The DNA-binding helix-turn-helix protein from the Terrabacteria group is a small, mostly helical target, and this site sets an antibody two chemical tasks at once. One side offers aromatic and greasy side chains: Y3, Y6, Y21, L24, Y28, I31 and I35. The other is polar and strongly basic, with R38, K39, Q45, K46, Q47 and Q56, while acidic E20 and E63 add negative charge elsewhere. A good binder has to bury the first kind of surface without leaving the second unanswered.

The binder is an antibody Fv, a heavy chain (H:) and a light chain (L:), which touches the target mainly through its CDR loops. Residues are numbered sequentially along each chain. Every structure here is a model, and every shift in binding is a computed prediction that no experiment has checked.

Target sequence: MDYRTYKMKTFAEKPEVRAEYEQLGPQYEAICAAIESRKAAGLTQKQLAEKMGTAQANISRFENGNSNPSLEFLQKMAACMGKTLHVSFE

Starting design: VH: EVHLLESGGNLVQPGGSLRLSCAASGFTFFHPAMSWVRQAPGKGLEWVSGVDPLGHLTDYADAVKGRFTITRDNSKNTLYLQMNSLRAEDTAIYYCAKNATLTYEPLFDSWGQGTLVTVSS VL: DIQMTQSPSSLSASVGDRVTITCQASQDISYDLAWYQQKPGKAPELRIYDAISLHTGVPSRFSGSGSGTDFTFTISSLQPEDIATYYCQQYKSLPATFGPGTKVDIK

A model of the two together, with the target as the first chain:
Amino acid sequence: MDYRTYKMKTFAEKPEVRAEYEQLGPQYEAICAAIESRKAAGLTQKQLAEKMGTAQANISRFENGNSNPSLEFLQKMAACMGKTLHVSFE
Amino acid sequence: EVHLLESGGNLVQPGGSLRLSCAASGFTFFHPAMSWVRQAPGKGLEWVSGVDPLGHLTDYADAVKGRFTITRDNSKNTLYLQMNSLRAEDTAIYYCAKNATLTYEPLFDSWGQGTLVTVSS
Amino acid sequence: DIQMTQSPSSLSASVGDRVTITCQASQDISYDLAWYQQKPGKAPELRIYDAISLHTGVPSRFSGSGSGTDFTFTISSLQPEDIATYYCQQYKSLPATFGPGTKVDIK
């Protein structure tokens, strides 16, 4: 069972675990989604940085949790991976 | 700076148990997944186990499944490996390793110096 | 499991020589390949990730290339401090698997 399938199964079976992960907040969620999307696109950090016109170090700092990115940064990253960034307040 | 320090390695008889600890500092501990990687004397590297950032998702190499349990205590910045039913082939230096990103991806950007486990009668 | 092989198992070269190590994966791992340096008596250290990218603080004489199943690690000008065993490692899927290592010595 791959990690993504294991994670989704665990969240479905144990809603308290899902709730713990959701409490990490939108920064954590955005980082994990971006890493998963980059991997699904078959892109290295360097290749994504080149598409965005930024330094590879900016992708690395974002993915290891050492930066708090702007909405503009996230929108550009999503676009470079063929995705759309959606934000909601609930 | 990232610092990982393993402890708990010892000489034990086959069938025995040990608990390894890894004290971590220099990063936000609950961000990355963490792993144990071992190296038998004179041999190469072998991934043993990994745990996700909150300690709920775990995986194990086939050779250790059912005998080893990885846990983490994010309040103490500590990673653990409970090793039961130890065998001679478990003799190795055990390294604590930090994953490079927040995902479970086993890319290791920081390593401890290791702790020696010897399983001998 | 994805099996990793390395060639050569060992080599000796002179200071200033170009050193090349190859690594093969048993199936396509895209760019999910790392190279680690382990000096005698020390822990491994990450040198290359994403097959081609230098880890922070790694000297520019180190480089990586390849994708898919065939990968190369190069030291453009070997230095005395580069004496170590070098391991490739795939991180495409679990379990993470390492190559058997290449021991690099100075003549």

Problem: L:D50 sits in CDR-L2, on the basic side of the site. What happens if the acid is kept but lengthened, as L:D50E?

Solution: The variant ranks about the same as the starting design, so D50 stays. Aspartate touches target T44 and hydrogen-bonds to the backbone of Q45. Glutamate keeps both contacts and adds salt bridges to R38 and K39, but elsewhere H:H31 loses G65 and L:Y31 loses its hydrogen bond to Q47. The gains and losses may simply offset each other.

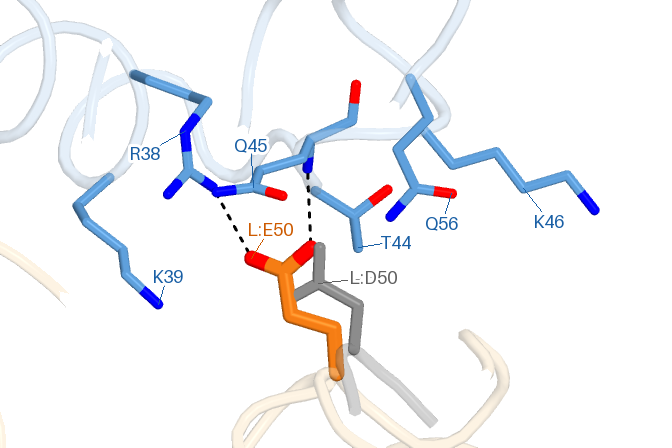
Close-up of L:D50E, with the old side chain in gray, the new one in orange and target residues R38, K39, T44, Q45, K46 and Q56 in blue. Dashes in these pictures mark polar contacts in a single prediction; the text counts only contacts that most of the models share.

Problem: H:H56, in CDR-H2, faces a mixed patch of the target. Can a larger aromatic do its job, as H:H56Y?

Solution: Tyrosine ranks level with histidine, and the running best is unchanged. Both side chains rest against target V17, E20 and Y21, and both hydrogen-bond to E20. With the same contacts kept, a level result is unsurprising: either aromatic ring can combine packing with a polar contact here.

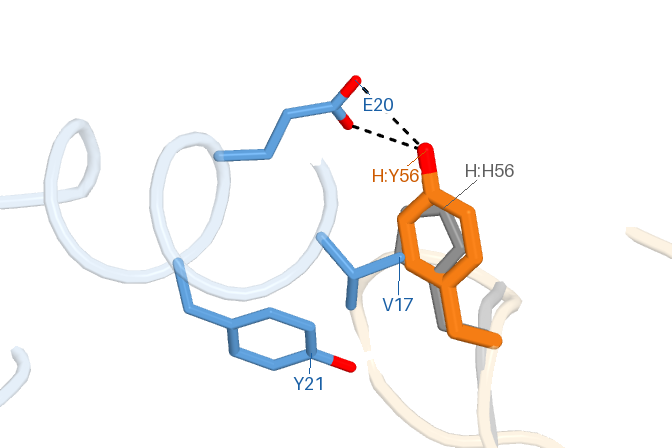
Close-up of H:H56Y against target residues V17, E20 and Y21.

Problem: Two heavy-chain loops change together in H:H31Q + H:L54W, one substitution in CDR-H1 and one in CDR-H2. Does a bulkier greasy residue at 54, beside a polar one at 31, improve the fit?

Solution: The pair ranks worse and is dropped. L54 lies against target E20, Y21 and L24; W54 keeps Y21 and L24 but loses E20. Q31 makes only slight contact with G65, which H31 had covered. H:H56 also loses Y21 and H:T101 loses E63, while H:L102 gains a backbone hydrogen bond to Y28. The bulk of tryptophan may disturb its neighbors, but the two substitutions cannot be separated.

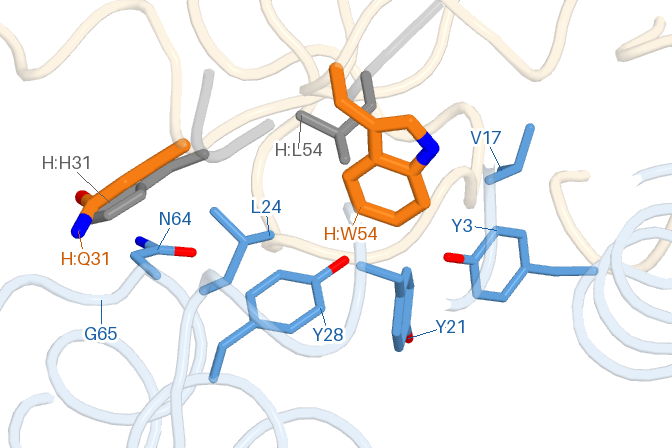
Close-up of H:H31Q and H:L54W with target residues Y3, V17, Y21, L24, Y28, N64 and G65.

Problem: H:T103S trims a methyl group in CDR-H3, while L:I52D swaps a greasy residue for an acid in CDR-L2. What does the pair do?

Solution: This variant ranks better, and both substitutions are carried forward. S103 still touches target I35, as T103 did. I52 had only slight contact with T44 and K46, whereas D52 forms a salt bridge with K46. H:T101 loses I35 along the way. Opposite charges meeting at K46 are the likeliest reason for the gain, though no variant tests either substitution alone.

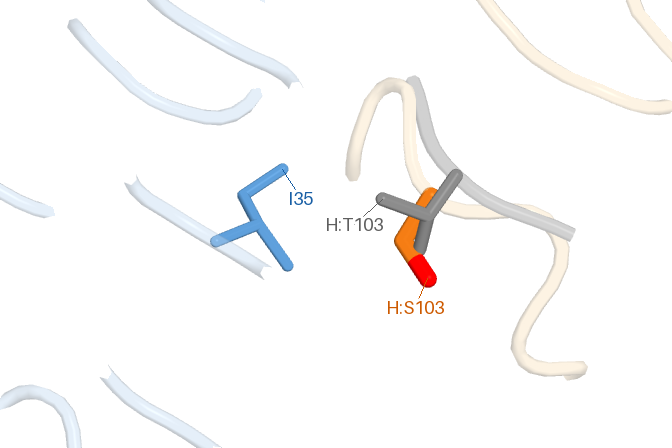
Close-up of H:T103S beside target residue I35.

Problem: H:A100 sits in CDR-H3 with little side chain to offer. Would a large aliphatic, H:A100I, find something to hold?

Solution: It ranks worse, so alanine stays. Isoleucine reaches no further than alanine did, with only a marginal contact to target N64. Meanwhile H:L57 loses Y3 and L:D52 loses its salt bridge with K46, against a new L:D50 salt bridge with R38 and new packing of L:Y49 on Q45. The added bulk seems to cost contacts elsewhere without earning one of its own.

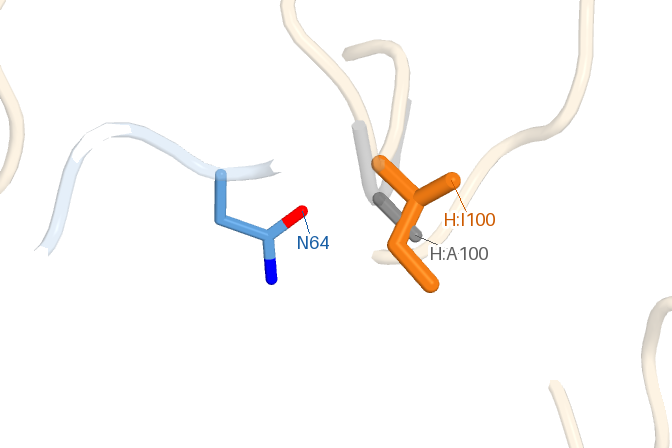
Close-up of H:A100I near target residue N64.

Problem: H:L57, in CDR-H2, is a greasy residue facing tyrosines and a lysine. What if it becomes a charged lysine itself, as H:L57K?

Solution: The variant ranks better and becomes the running best. L57 touched target Y3, Y6, K7 and T10; K57 keeps the two tyrosines and gives up the rest. Around it, H:D52 gains a hydrogen bond to Y3, the backbone of H:H56 gains one to Y6, and L:Y49 now packs against Q45, while the backbone of H:T58 loses its bond to Y6. The new polar contacts at the tyrosines may outweigh the lost greasy ones.

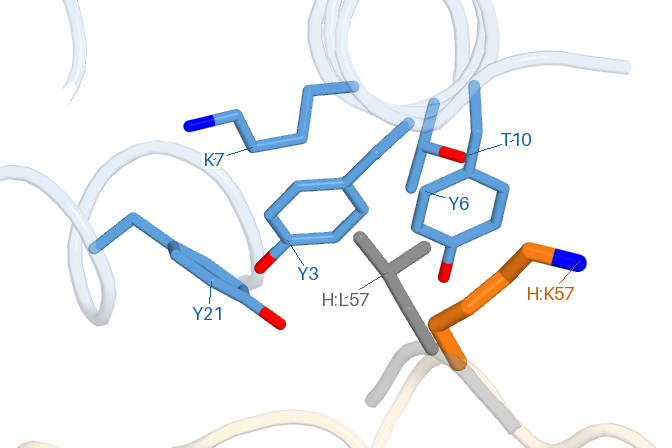
Close-up of H:L57K with target residues Y3, Y6, K7, T10 and Y21.

Problem: L:Y31 in CDR-L1 reaches the polar side of the site. Is a smaller ring enough, as L:Y31H?

Solution: Histidine ranks about the same, and Y31 is retained. Tyrosine touches target T44 and Q47 and hydrogen-bonds to Q47; histidine keeps only T44. Losing two contacts without a predicted penalty suggests that the Q47 contacts contribute little.

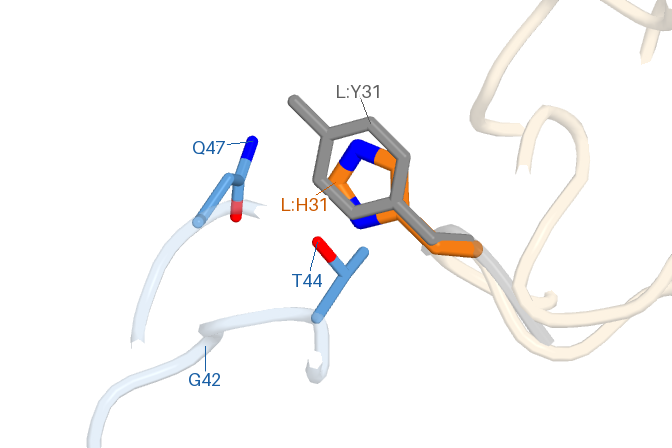
Close-up of L:Y31H with target residues G42, T44 and Q47.

Problem: L:D32, also in CDR-L1, is an acid near the target's basic patch. Does one more carbon matter, as L:D32E?

Solution: It ranks far worse, and D32 stays. The contacts do not explain this. Aspartate makes a salt bridge with target K39, and glutamate keeps that bridge while adding packing against the same lysine. The charge is unchanged, so the longer side chain may carry some cost that the contacts miss.

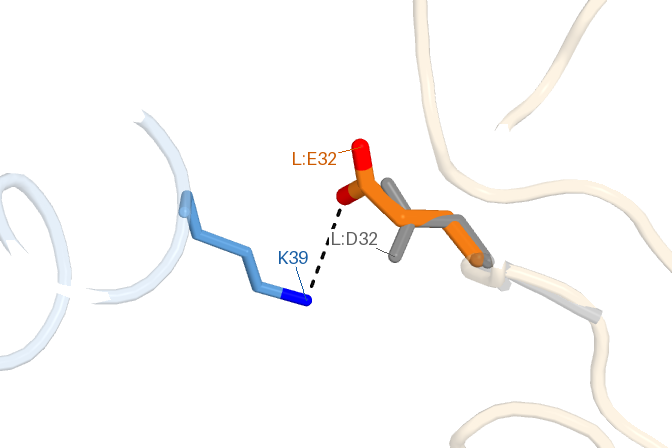
Close-up of L:D32E with target residue K39.

Problem: H:T101V makes a CDR-H3 position greasier, while L:Y91E places a new acid in CDR-L3. Do they help together?

Solution: Together they rank far worse, and neither is kept. V101 trades target E63 for I31 and N64. E91 gains a salt bridge with K39, which Y91 had only grazed, and L:D50 adds bridges to R38 and K39. H:L102 also reaches I35. Yet H:D52 loses its hydrogen bond and packing at Y3, and H:K57 leaves Y3 too. Those losses may outweigh the new charge pairs, though the blame cannot be divided between the two.

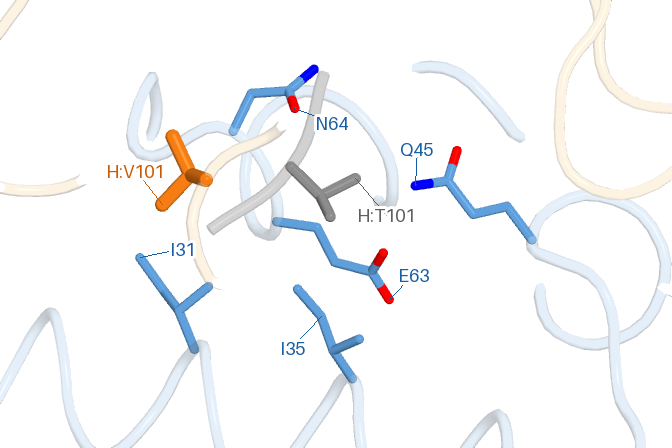
Close-up of H:T101V with target residues I31, I35, Q45, E63 and N64.

Problem: H:S103 in CDR-H3 lies beside a greasy target residue. Would a greasy partner, H:S103I, suit it better?

Solution: Isoleucine ranks worse, so serine remains. S103 touches only target I35, while I103 covers C32, I35 and K39. In exchange, H:T101 loses E63, H:L102 loses its backbone-to-backbone hydrogen bond with E63, and L:Y31 no longer packs on Q47; L:D50 gains a salt bridge with R38. The larger side chain probably buys its own contacts at the expense of the loop around it.

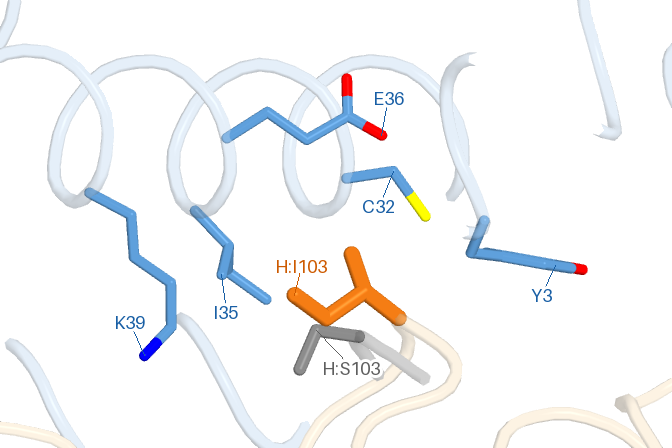
Close-up of H:S103I with target residues Y3, C32, I35, E36 and K39.

Problem: H:F29 is an aromatic in CDR-H1 with no lasting contact to the target. What does a long, charged side chain do there, as H:F29R?

Solution: The variant ranks better, and R29 joins the running best. Arginine hydrogen-bonds to the backbone of target L24, where phenylalanine had nothing steady. Its neighbor H:F30 moves off L24 and onto Q27 and Y28. A polar side chain satisfying exposed backbone is a plausible source of the gain.

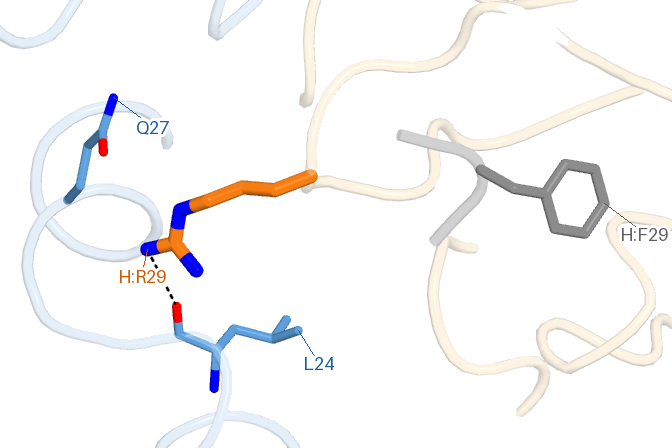
Close-up of H:F29R, the old binder laid onto the new pose, with target residues L24 and Q27.

Problem: H:K57L puts leucine back in CDR-H2, while H:Y104R replaces a CDR-H3 aromatic with a positive charge. How does the pair fare?

Solution: It ranks worse, and both are discarded. L57 recovers target K7 and T10 alongside Y3 and Y6, and R104 still touches Y3 as Y104 did. However, H:R29 loses the L24 backbone and H:D52 loses its hydrogen bond and packing at Y3. New hydrogen bonds from H:T28 to N66 and from L:S53 to Q56 do not make up the difference. The lost polar contacts may matter more than the regained greasy ones.

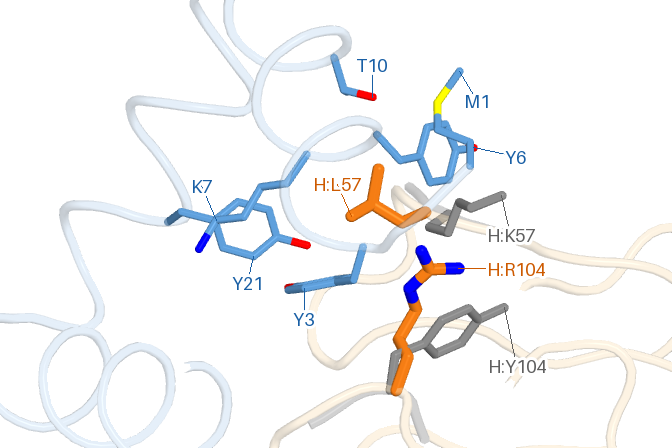
Close-up of H:K57L and H:Y104R with target residues M1, Y3, Y6, K7, T10 and Y21.

Problem: H:L54F brings an aromatic to the center of CDR-H2, and H:S103T restores a methyl group in CDR-H3. Is that an improvement?

Solution: The pair ranks far worse and goes no further. F54 keeps target E20, Y21 and L24 and adds Y28, while T103 holds I35 just as S103 does. H:F30, H:K57 and H:T101 each pick up a contact as well. The visible losses are at Y21, where H:D52 gives up a hydrogen bond and H:H56 its packing. They may contribute, but the contacts hardly account for so large a drop.

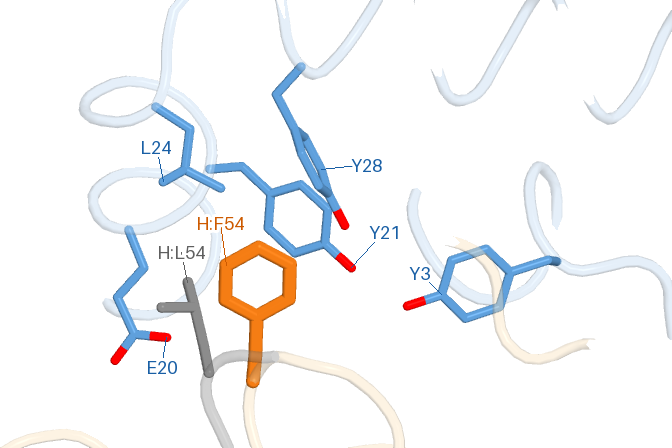
Close-up of H:L54F with target residues Y3, E20, Y21, L24 and Y28.

Problem: What does H:Y104R do by itself, with K57 left in place?

Solution: Alone it ranks far worse, so Y104 stays. Tyrosine packs against target Y3, but here arginine finds no steady contact. H:D52 loses Y3 entirely, and H:R29 swaps the backbone of L24 for that of S67. H:T28 gains N66 and H:P53 gains Y28. Replacing an aromatic partner for Y3 with a charged, flexible chain is the likely weakness.

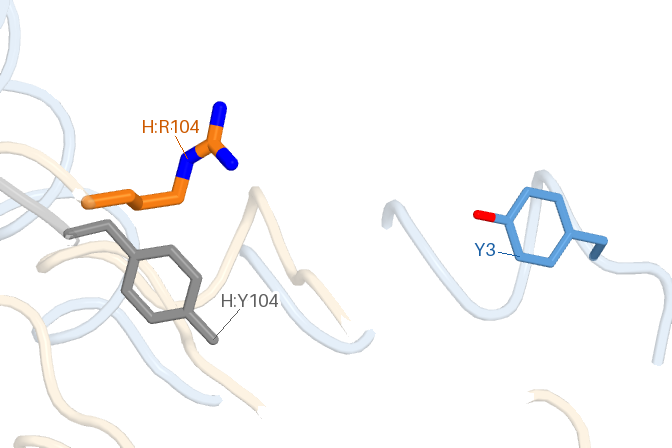
Close-up of H:Y104R with target residue Y3.

Problem: Two positive charges arrive at once in H:P53R + L:Y91K, one in CDR-H2 and one in CDR-L3. Can the site take them?

Solution: This variant ranks far worse, and neither is adopted. R53 does gain packing on target L24 and Y28, where P53 had only light contact with Y3 and Y28. K91, however, sits near K39, and L:D52 loses both its salt bridge and its backbone hydrogen bond to K46. Like charges repel, which probably hurts at K39, but R53 cannot be cleared.

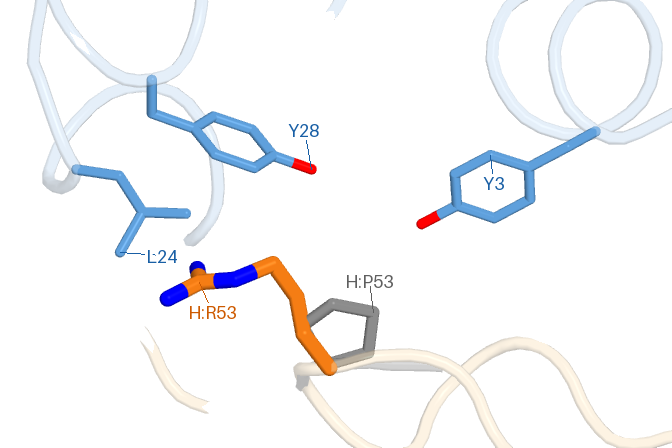
Close-up of H:P53R with target residues Y3, L24 and Y28.

Problem: H:F30L and L:Y49F each simplify a side chain, one in CDR-H1 and one in the light-chain framework. Is anything lost?

Solution: The pair ranks about the same, and the running best stands. L30 covers target Q27 and Y28 just as F30 does. F49 keeps its packing on Q45 but gives up hydrogen bonds to Q45 and Q56, while H:T101 gains I35. Those two hydrogen bonds may be worth little, unless a gain elsewhere hides their loss.

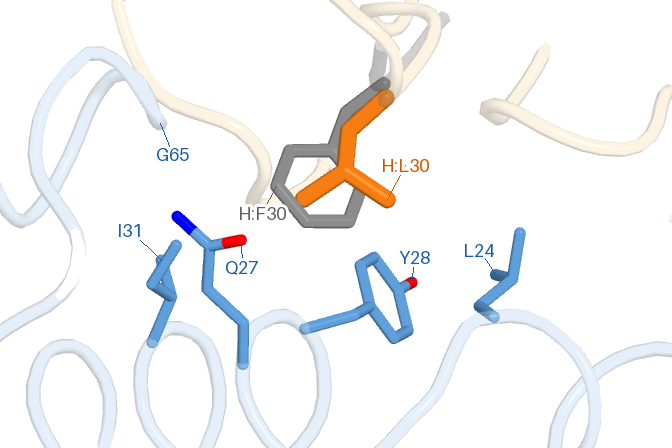
Close-up of H:F30L with target residues L24, Q27, Y28, I31 and G65.

Problem: Can the same framework position take a positive charge, as L:Y49R, despite the basic surface nearby?

Solution: It ranks about the same, and Y49 is kept. Arginine holds on to target Q45 through packing and a hydrogen bond, but loses Q56 and lies near R38. The backbone of L:D52 also drops its hydrogen bond to K46. The retained Q45 contacts may compensate for the unfavorable charge.

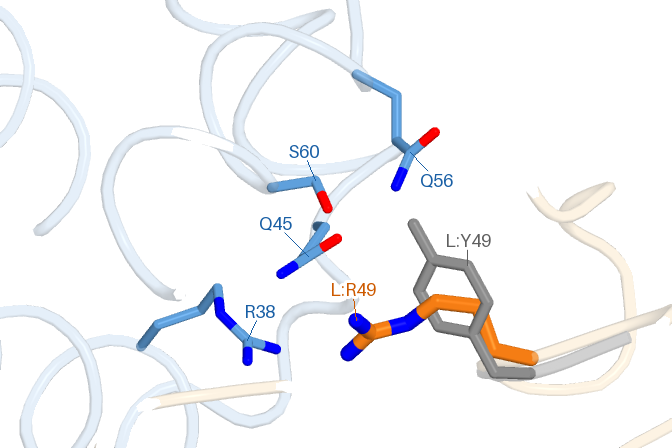
Close-up of L:Y49R with target residues R38, Q45, Q56 and S60.

Problem: H:K57P stiffens CDR-H2, and H:L102M exchanges one greasy side chain for a more flexible one in CDR-H3. What becomes of the interface?

Solution: The pair ranks far worse and is rejected. M102 keeps everything L102 had, namely target Y28, I31 and N64 plus the backbone pairing with E63, and adds G65. P57 retains only a faint contact with Y6. H:D52 loses Y3, and H:R29 leaves the backbone of L24 for S67 and N68, while H:T28 gains N66. Proline cannot replace lysine's long, charged chain, so it is the likelier culprit, though not a proven one.

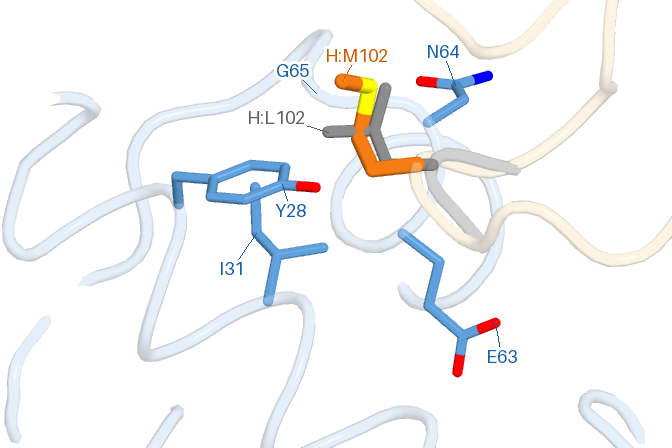
Close-up of H:L102M with target residues Y28, I31, E63, N64 and G65.

The best design overall is therefore the start plus H:T103S, L:I52D, H:L57K and H:F29R. It ranks far better than the starting design, and its modelled interface is a confident one.

Final design: VH: EVHLLESGGNLVQPGGSLRLSCAASGFTRFHPAMSWVRQAPGKGLEWVSGVDPLGHKTDYADAVKGRFTITRDNSKNTLYLQMNSLRAEDTAIYYCAKNATLSYEPLFDSWGQGTLVTVSS VL: DIQMTQSPSSLSASVGDRVTITCQASQDISYDLAWYQQKPGKAPELRIYDADSLHTGVPSRFSGSGSGTDFTFTISSLQPEDIATYYCQQYKSLPATFGPGTKVDIK

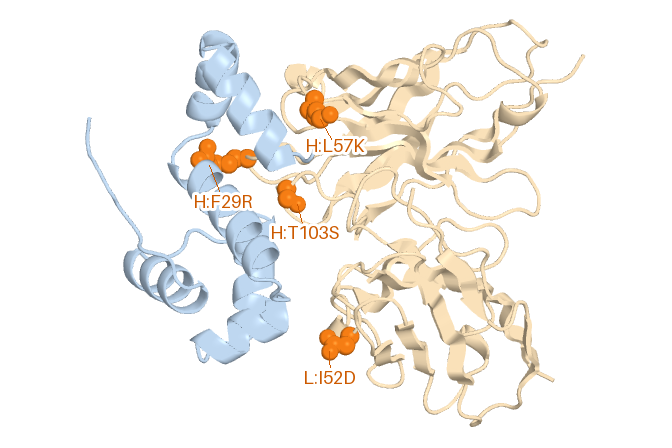
The whole final complex, with the target in pale blue, the binder in pale orange and the side chains that differ from the start as orange spheres.

What does this target want from a binder? On the aromatic side, the predictions favor a polar and aromatic cluster around Y3: Y104 packing on it, D52 hydrogen-bonding to it, and K57 lying along Y3 and Y6, all on the heavy chain. Arginine at H:104 ranks below tyrosine both alone and in a pair. Lysine at H:57 beats leucine directly, and the pairs that replace it with leucine or proline also fall behind.

The greasy center favors medium-sized aliphatics. H:L54 fits against E20, Y21 and L24, and the pairs carrying tryptophan or phenylalanine there lose ground, although their partners may share the blame. H:L102 holds Y28 and I31. Small residues suit H:100 and H:103, where isoleucine ranks worse. Beside them, H:R29 earns its place by reaching the backbone of L24.

The basic side calls for acids of the right length. L:D32 meets K39, and even glutamate is predicted to be much poorer there. L:D52 meets K46, a pairing that arrived with a better-ranking variant. More charge is not automatically better: both pairs that put a charge at L:91, acidic or basic, rank far worse, though neither tests that position alone.

Some positions are forgiving. H:56 accepts tyrosine, L:31 histidine, L:50 glutamate and L:49 arginine, all without a clear predicted change. The broader caution is to avoid judging a substitution by its own new contacts, because several variants gain them and still rank worse, often while neighboring contacts at Y3, L24, E63 or K46 disappear.